# Side-chain replacements in a nanobody against a DUF2513 protein

The target was a DUF2513 domain-containing protein from Cyanophyceae, possibly represented here by a single domain. Its site combined strands, loops and helices bearing both acidic and hydrophobic side chains.

Target sequence: MKRDWNLIRQILLEAESSPPGVYKESFDCPGFDEARIIEHIEIMIESNLLDGEIDKTQAGPSGFLVRKITSEGHNFLDNAKNDTIWKKVMAEAKEKGTSTSFVVLNALLTKAAQKYAGLG

Starting nanobody: QLQLVESGGGLVQAGGSMRLSCAASGTLFNFPVGWHRQAPGKQRELVAKIFARFTNYDDSVKGRFTISRDNTKNTVYLQMNSLKVEDTAVYYCAAYELRNQQDTYWGQGTQVTVSS

Predicted starting complex, target first:
Amino acid sequence: MKRDWNLIRQILLEAESSPPGVYKESFDCPGFDEARIIEHIEIMIESNLLDGEIDKTQAGPSGFLVRKITSEGHNFLDNAKNDTIWKKVMAEAKEKGTSTSFVVLNALLTKAAQKYAGLG
Amino acid sequence: QLQLVESGGGLVQAGGSMRLSCAASGTLFNFPVGWHRQAPGKQRELVAKIFARFTNYDDSVKGRFTISRDNTKNTVYLQMNSLKVEDTAVYYCAAYELRNQQDTYWGQGTQVTVSS
């Protein structure tokens, strides 16, 4: 199943909006079914964007508990939550016509954020 | 060390209902908790599992069994409805520590016997 960067952004935004100390057992992500959300939570924990647990089975991941966003997750989200920056970076990634790795996407977000801050 | 104690087993007629309880000496919230059963001469098999709000069931019990938890009592339940003779087994509660894959905590088991 292909990584969806808009889903990753939605998950981080909802996780950031949660009260301190409240563990997330579900996410409301319109347009995405539960199986896809669970798979992305697994990817995000593996990528150190989220701190949490995945209950894995032979049929794949079956459930999660998200405790918090990690420092790396917050750094990603700080740039990704600006709609102007996000739209520009997503358009640039699409124009290049390739799957964007997490490292490449972070670099693009950081570059765009620096340019945006220079305008302000 | 987490300790688990099952209760609620016994003799019941086919078509009947029974509720098993698994009481823990500490919090179960961070553990996947499963009910397993072992019939005479058979291997132990997972029947139902709960982790946070997520539940999973073996096909043979879907629609008849419901796993649930009460975190204030550190207890996991298995509600068994429409019982069949083939459900006869010793039922075990287990908790799986996700951070340490070598730690599975088992209860002593409780016998469920379904008579025709």
């Amino acid at each position: 199943m292909k990584r969806d960067w808009n889903l990753i952004r939605q998950i981080l935004l909802e996780a950031e909006s949660s009260p301190p100390g409240v563990y997330k057992e579900s996410f409301d992500c319109p347009g995405f079914d539960e199986a896809r959300i669970i798979e992305h939570i697994e990817i995000m924990i593996e990528s150190n964007l989220l701190d949490g647990e995945i209950d894995k089975t032979q049929a794949g991941p079956s459930g999660f508990l998200v405790r918090k966003i990690t420092s790396e997750g917050h750094n990603f989200l700080d740039n990704a939550k600006n709609d102007t920056i996000w739209k520009k970076v997503m358009a640039e990634a699409k124009e290049k016509g390739t799957s964007t790795s997490f490292v490449v996407l972070n670099a693009l977000l950081t570059k765009a954020a620096q340019k945006y801050a220079g305008l302000g | 060390q987490l300790q688990l104690v099952e209760s609620g087993g016994g003799l019941v007629q086919a078509g009947g209902s029974m509720r098993l309880s698994c009481a823990a000496s500490g919090t179960l919230f961070n553990f996947p908790v499963g009910w397993h059963r072992q019939a005479p001469g058979k291997q132990r098999e997972l029947v139902a599992k709960i982790f946070a709000r997520f539940t999973n069931y073996d096909d043979s019990v879907k629609g008849r069994f419901t796993i649930s938890r009460d975190n204030t009592k550190n207890t996991v339940y298995l509600q068994m409805n429409s019982l069949k003779v083939e459900d006869t087994a010793v039922y075990y509660c287990a908790a799986y520590e996700l951070r340490n894959q070598q730690d599975t905590y088992w209860g002593q088991g409780t016998q469920v016997t379904v008579s025709s």

Numbering is sequential along each chain and follows no antibody scheme. Initially, the binder's CDR2 lay against target strand residues including D55 and L65, reaching out to target E25, E34 and I38, while CDR1 met target Y23, D55 and L65. Every structure and effect described here was predicted by computation, not measured.

## Round 1: F54L

Binder F54, in CDR2, rested against target I38, G63 and F64. Its replacement by leucine was strongly disfavored by the calculation, leaving the starting design as the running best. No reliable complex emerged, suggesting that a smaller aliphatic group could not stand in for the ring.

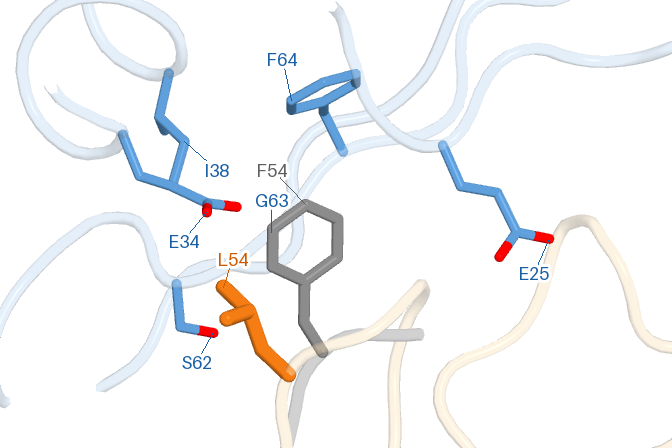
F54L, with the old side chain gray, the new one orange and target residues, including I38, G63 and F64, blue. Only one of the repeated predictions is pictured each time, with dashes for its possible hydrogen bonds; the text goes by what most predictions agree on, which may be fewer bonds.

## Round 2: K49V

Valine replaced the CDR2 lysine that formed a salt bridge with target D55. Predicted binding was greatly reduced. The variant could not be placed with confidence, plausibly because a short, neutral side chain cannot pair with aspartate.

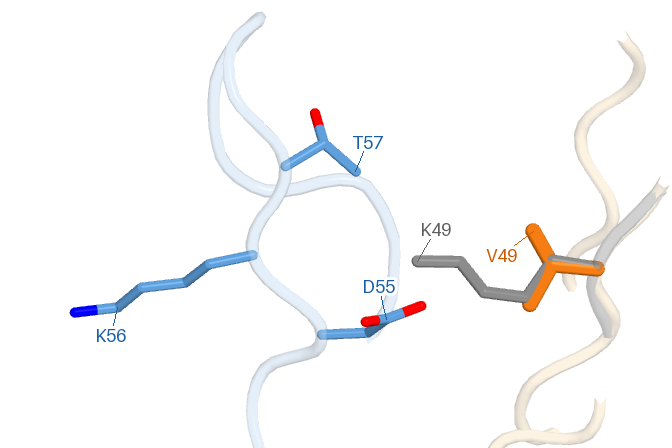
K49V laid onto the earlier pose, beside target D55, K56 and T57.

## Round 3: F54R

The binder's ring against target I38, G63 and F64 was next exchanged for arginine. This variant was predicted to bind far worse. Its position was uncertain, and a flexible, charged group probably suited this largely nonpolar patch poorly.

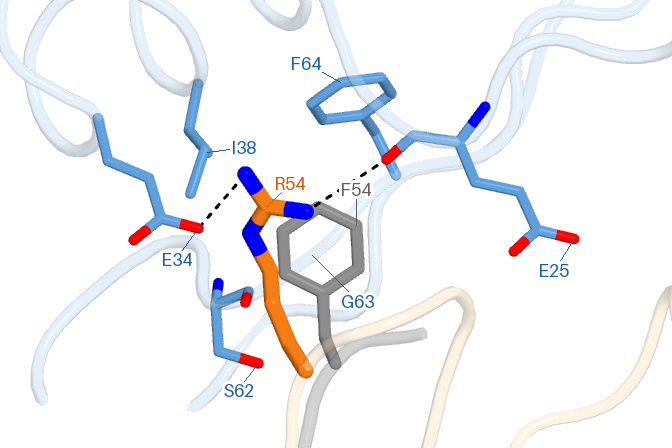
F54R among target E25, E34, I38 and F64.

## Round 4: K49R/F51M/R99Q

Binder K49 paired with target D55, and binder F51 covered target E53, D55 and G63 through L65, while R99 in CDR3 grazed target E53. The calculation heavily disfavored the combination. No dependable arrangement was found; altered salt-bridge geometry or the missing ring could have been responsible.

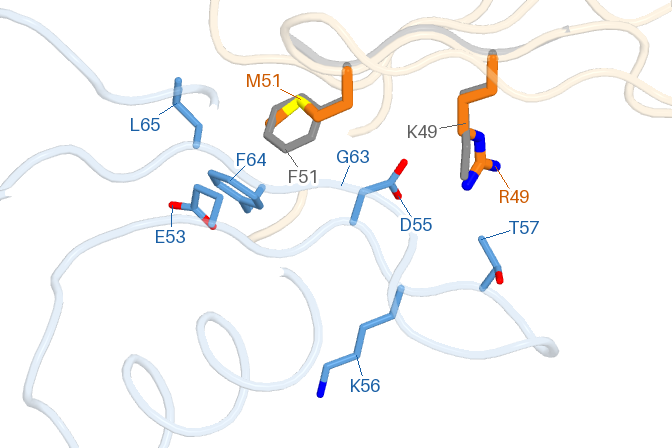
F51M and K49R laid onto the earlier pose, near target E53, D55 and L65.

## Round 5: N30Y/P32Y/F54M

Tyrosines replaced CDR1 residues N30, which brushed target L65, and P32, which lay against target D55; methionine replaced the ring beside target I38, G63 and F64. The result was expected to be a much weaker binder. It lacked a credible pose, consistent with earlier losses of binder F54, although the bulky tyrosines may have contributed.

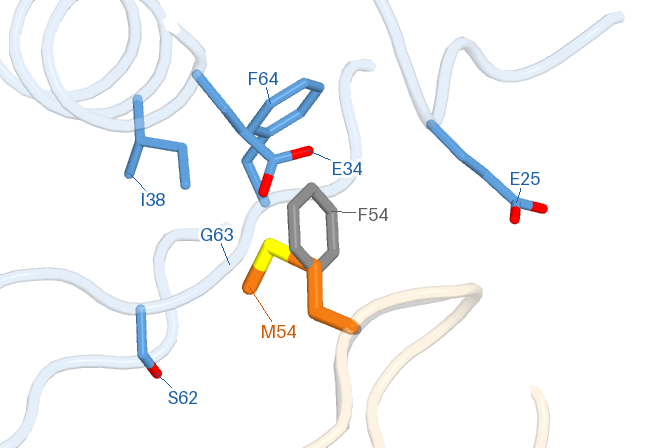
F54M laid onto the earlier pose, facing target I38, G63 and F64.

## Round 6: N30L/P32V/R99K

Binder N30 and R99 made only glancing contact with target L65 and E53, respectively, while binder P32 rested on target D55. Predicted binding was improved, and the variant became the running best.

Binder L30 now leaned on target Y23, whereas binder V32 and K99 just reached target D55 and E53. Elsewhere, binder K49 gained a hydrogen bond to the target K56 backbone, and binder F54 and N56 met target S62 and T57, respectively. Leucine against an aromatic ring offered a plausible hydrophobic gain, but no replacement was isolated.

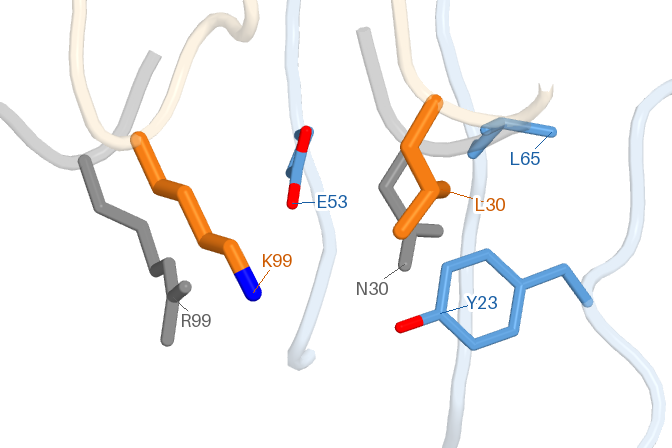
R99K and N30L with target Y23, E53 and L65.

## Round 7: F31Y

A hydroxyl was added to F31, a CDR1 residue without persistent target contact. The replacement was predicted to be helpful and was carried forward. Tyrosine likewise made no lasting contact, and a hydrogen bond from binder N56 to target S62 was lost, so the contacts did not explain the gain.

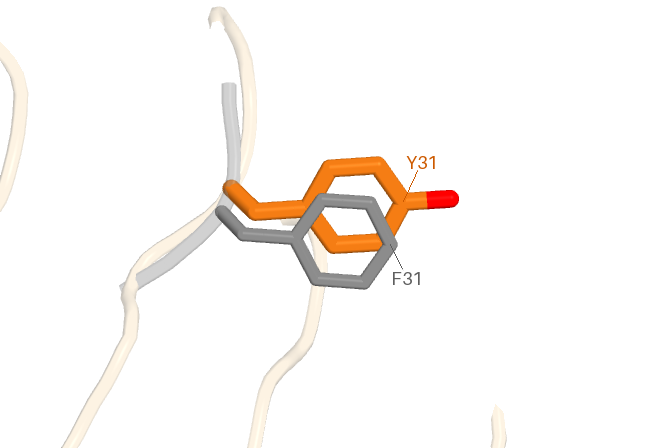
F31Y, with no target residue close enough to draw.

## Round 8: L28I

L28, also in CDR1 and without stable target contact, became its isomer isoleucine. Predicted binding was essentially unchanged, and the running best kept leucine. Isoleucine did not engage the target either, which probably explained the indifference.

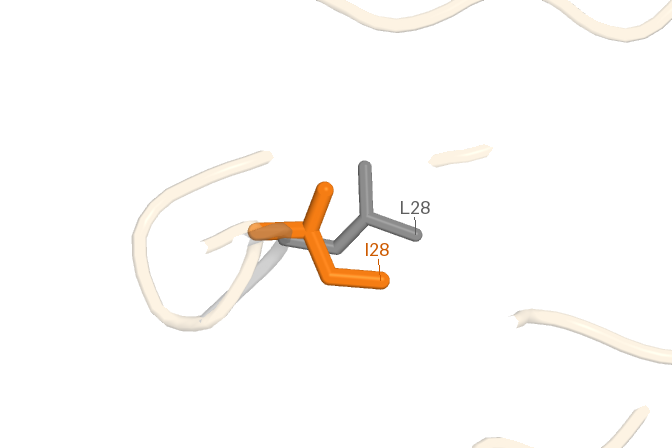
L28I, with no target residue within drawing range.

## Round 9: A52N

Asparagine replaced the small CDR2 alanine that sat against target E25 and L65. The change was predicted to be very harmful. No convincing complex formed, perhaps because the larger, polar side chain crowded a close fit.

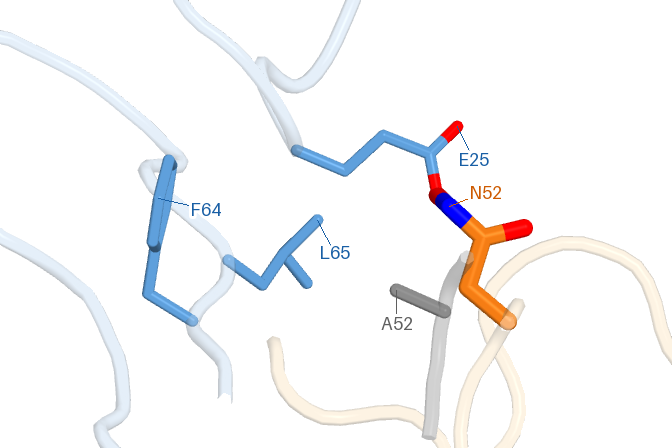
A52N beside target E25, F64 and L65.

## Round 10: F54S

Binder F54, by now touching target E25, I38 and S62 through F64, was shortened to serine. The calculation strongly disfavored this variant. Its placement was unresolved, presumably because serine supplied little of the ring's nonpolar surface.

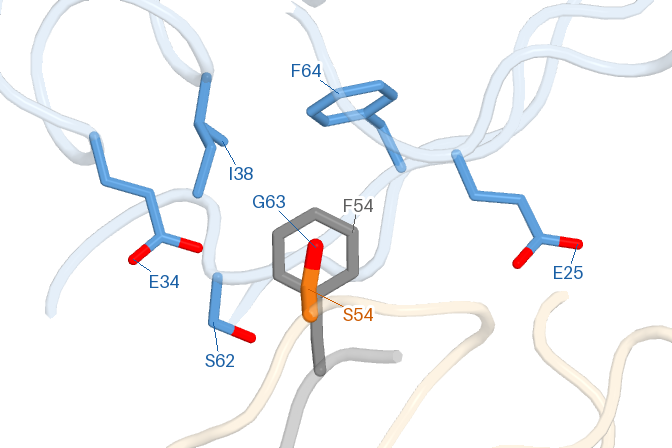
F54S facing target E25, I38, S62 and F64.

## Round 11: F29R

In CDR1, F29 lay against target Y23 and L65. Arginine was predicted to be harmless but offered no clear gain, and was not retained. It kept the contact with target Y23 while losing L65, suggesting that an aromatic ring was dispensable here.

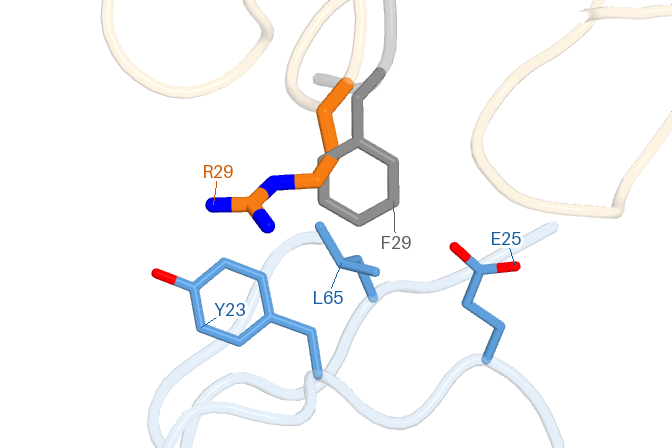
F29R near target Y23, E25 and L65.

## Round 12: F29I/K49N/N56H

Binder F29 touched target Y23 and L65, binder K49 bonded to target D55 and the K56 backbone, and N56 in CDR2 met target T57. Together, the replacements greatly reduced predicted binding. No trustworthy pose remained; as with K49V, losing the salt bridge was a likely contributor.

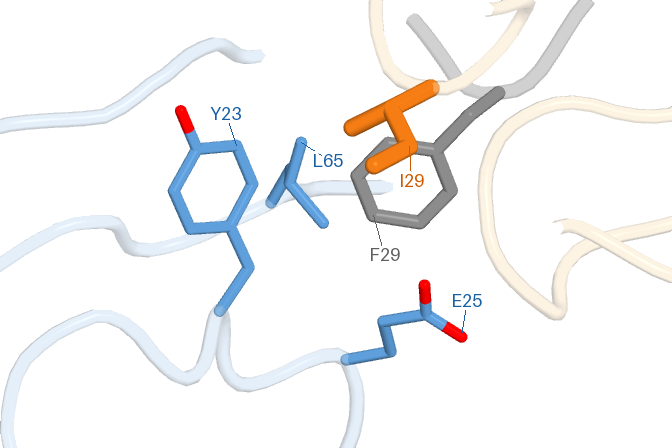
F29I with target Y23, E25 and L65.

## Round 13: R53N/F54I/L98Y

R53 in CDR2 hydrogen-bonded to target E25, touched S26 and formed a salt bridge with E34. Binder F54 occupied the patch around target I38, and L98 in CDR3 contacted target E53 and D55. A far weaker binder was expected from their replacement. The complex was ill-defined, possibly because neighboring CDR2 anchors were removed together.

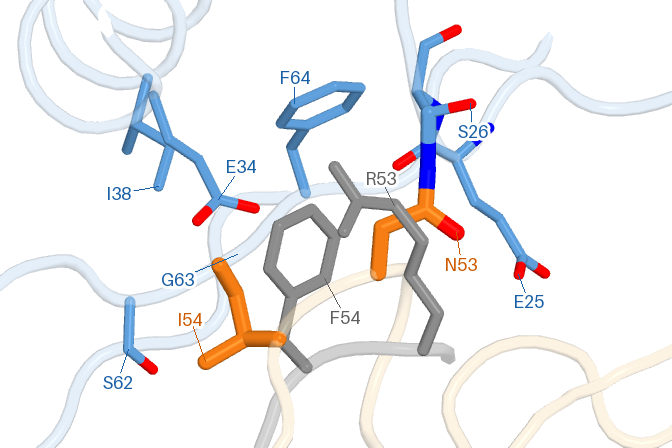
F54I and R53N among target E25, S26, E34 and I38.

## Round 14: V32A/L98M/K99I

Binder V32 skimmed target D55, binder L98 lay on target E53 and D55, and binder K99 adjoined target E53. This set was predicted to bind much worse. It yielded no reliable pose despite an unaltered CDR2, hinting that CDR3 shape or charge mattered, though V32A could not be excluded.

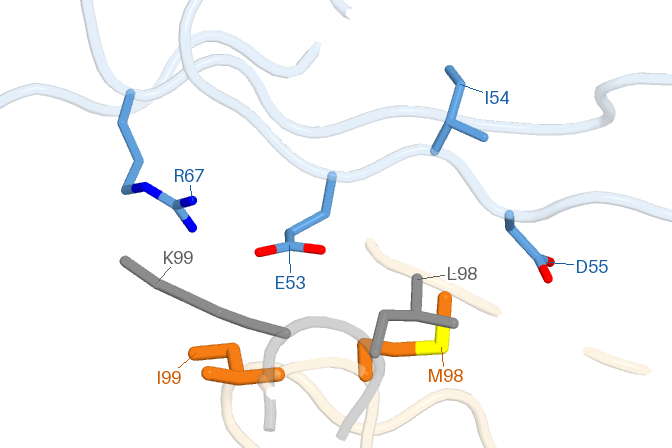
L98M and K99I near target E53, D55 and R67.

## Round 15: L30G/E97L/K99R

Binder L30 and K99 rested on target Y23 and E53, respectively, while E97 in CDR3 had no regular partner. The combination was strongly disfavored by the calculation.

Binder G30 merely brushed target L65, and binder L97 made no lasting contact. Binder R99 formed a salt bridge with target E53 but approached the like-charged target R67. Binder F54 gained contact with target E34, while binder R53 lost a backbone hydrogen bond to target E25. That loss, reduced CDR1 packing and charge repulsion may all have contributed.

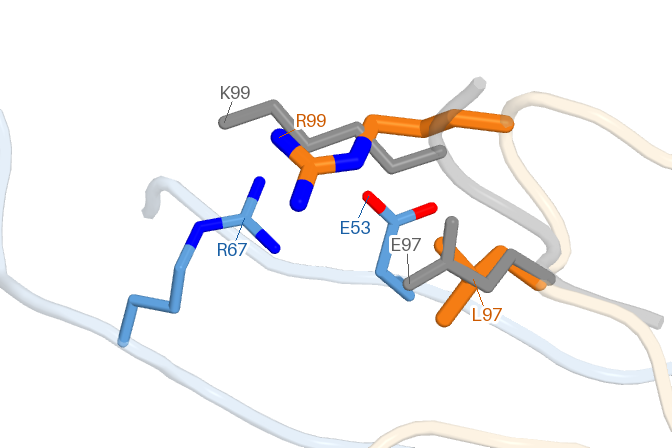
K99R and E97L with target E53 and R67.

## Round 16: V32N/F51Y/R53H

Binder V32 lightly touched target D55, binder F51 covered target D55 and G63 through L65, and binder R53 engaged target E25, S26 and E34. Predicted binding was sharply reduced. The nanobody had no well-supported placement, perhaps because a hydroxyl fitted poorly against the strands or histidine lacked arginine's reach and charge.

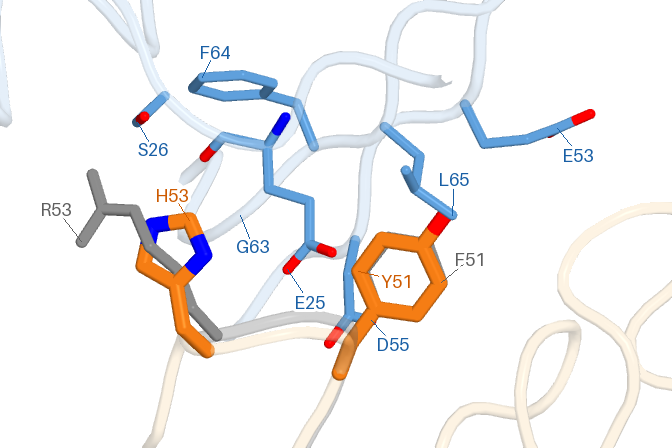
F51Y and R53H laid onto the earlier pose, near target E25, D55 and L65.

## Round 17: T55P/E97L/T104I

None of T55 in CDR2 or E97 and T104 in CDR3 contacted the target consistently. The calculation favored their joint replacement, which became the running best. The new side chains also lacked steady contacts, but binder N56 regained its hydrogen bond to target S62. Proline may have stiffened CDR2, or removing glutamate may have eased repulsion from the acidic site; neither effect was isolated.

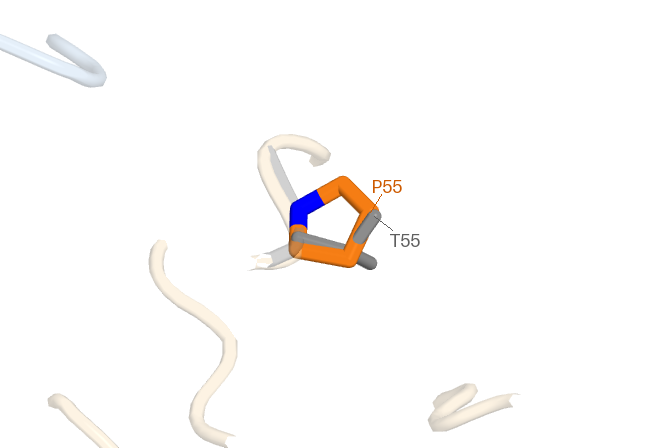
T55P, with no target residue near enough to show.

## Round 18: F54D/N56Y/L98R

Binder F54 contacted target E25, E34, I38 and S62 through F64; binder N56 engaged target T57 and S62; binder L98 met target E53 and D55. The replacements were predicted to be severely harmful. No secure pose was obtained, and placing aspartate between target glutamates was one probable cause.

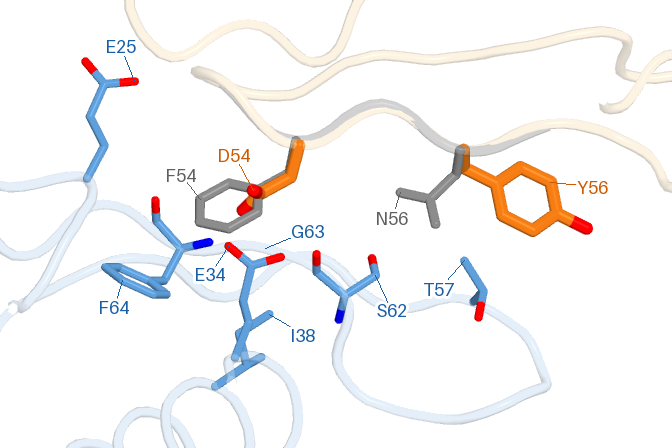
F54D and N56Y laid onto the earlier pose, beside target E25, E34, T57 and S62.

## The resulting design: N30L/F31Y/P32V/T55P/E97L/R99K/T104I

The best design overall came from round 17 and retained the replacements of rounds 6 and 7. It was predicted to bind far better than the starting nanobody, with moderate confidence in its modelled interface.

Final sequence: QLQLVESGGGLVQAGGSMRLSCAASGTLFLYVVGWHRQAPGKQRELVAKIFARFPNYDDSVKGRFTISRDNTKNTVYLQMNSLKVEDTAVYYCAAYLLKNQQDIYWGQGTQVTVSS

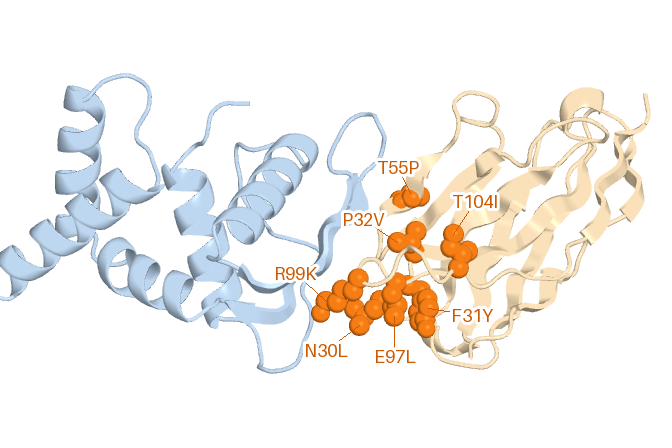
The final complex, with the target pale blue, the binder pale orange and side chains differing from the start as orange spheres.

## What the predictions favored

CDR2 carried the interface. Single replacements supported phenylalanine at binder position 54 against target I38, G63 and F64, lysine at binder position 49 opposite target D55, and a small alanine at binder position 52. Binder F51 on the strands and R53 beside target E25 and E34 also appeared important, but were changed only in combinations.

Around this core, the predictions favored designs with hydrophobic binder L30 on target Y23, polar binder N56 by target S62, and binder L98 and K99 offering packing and positive charge to target E53, again on joint evidence. Binder positions 28 and 29 tolerated the replacements tried singly, and some gains arose without direct contact. Overall, the predictions favored refining the surrounding loops while avoiding removal of the binder's F54 ring, neutralization of its K49 or added polar bulk at its A52.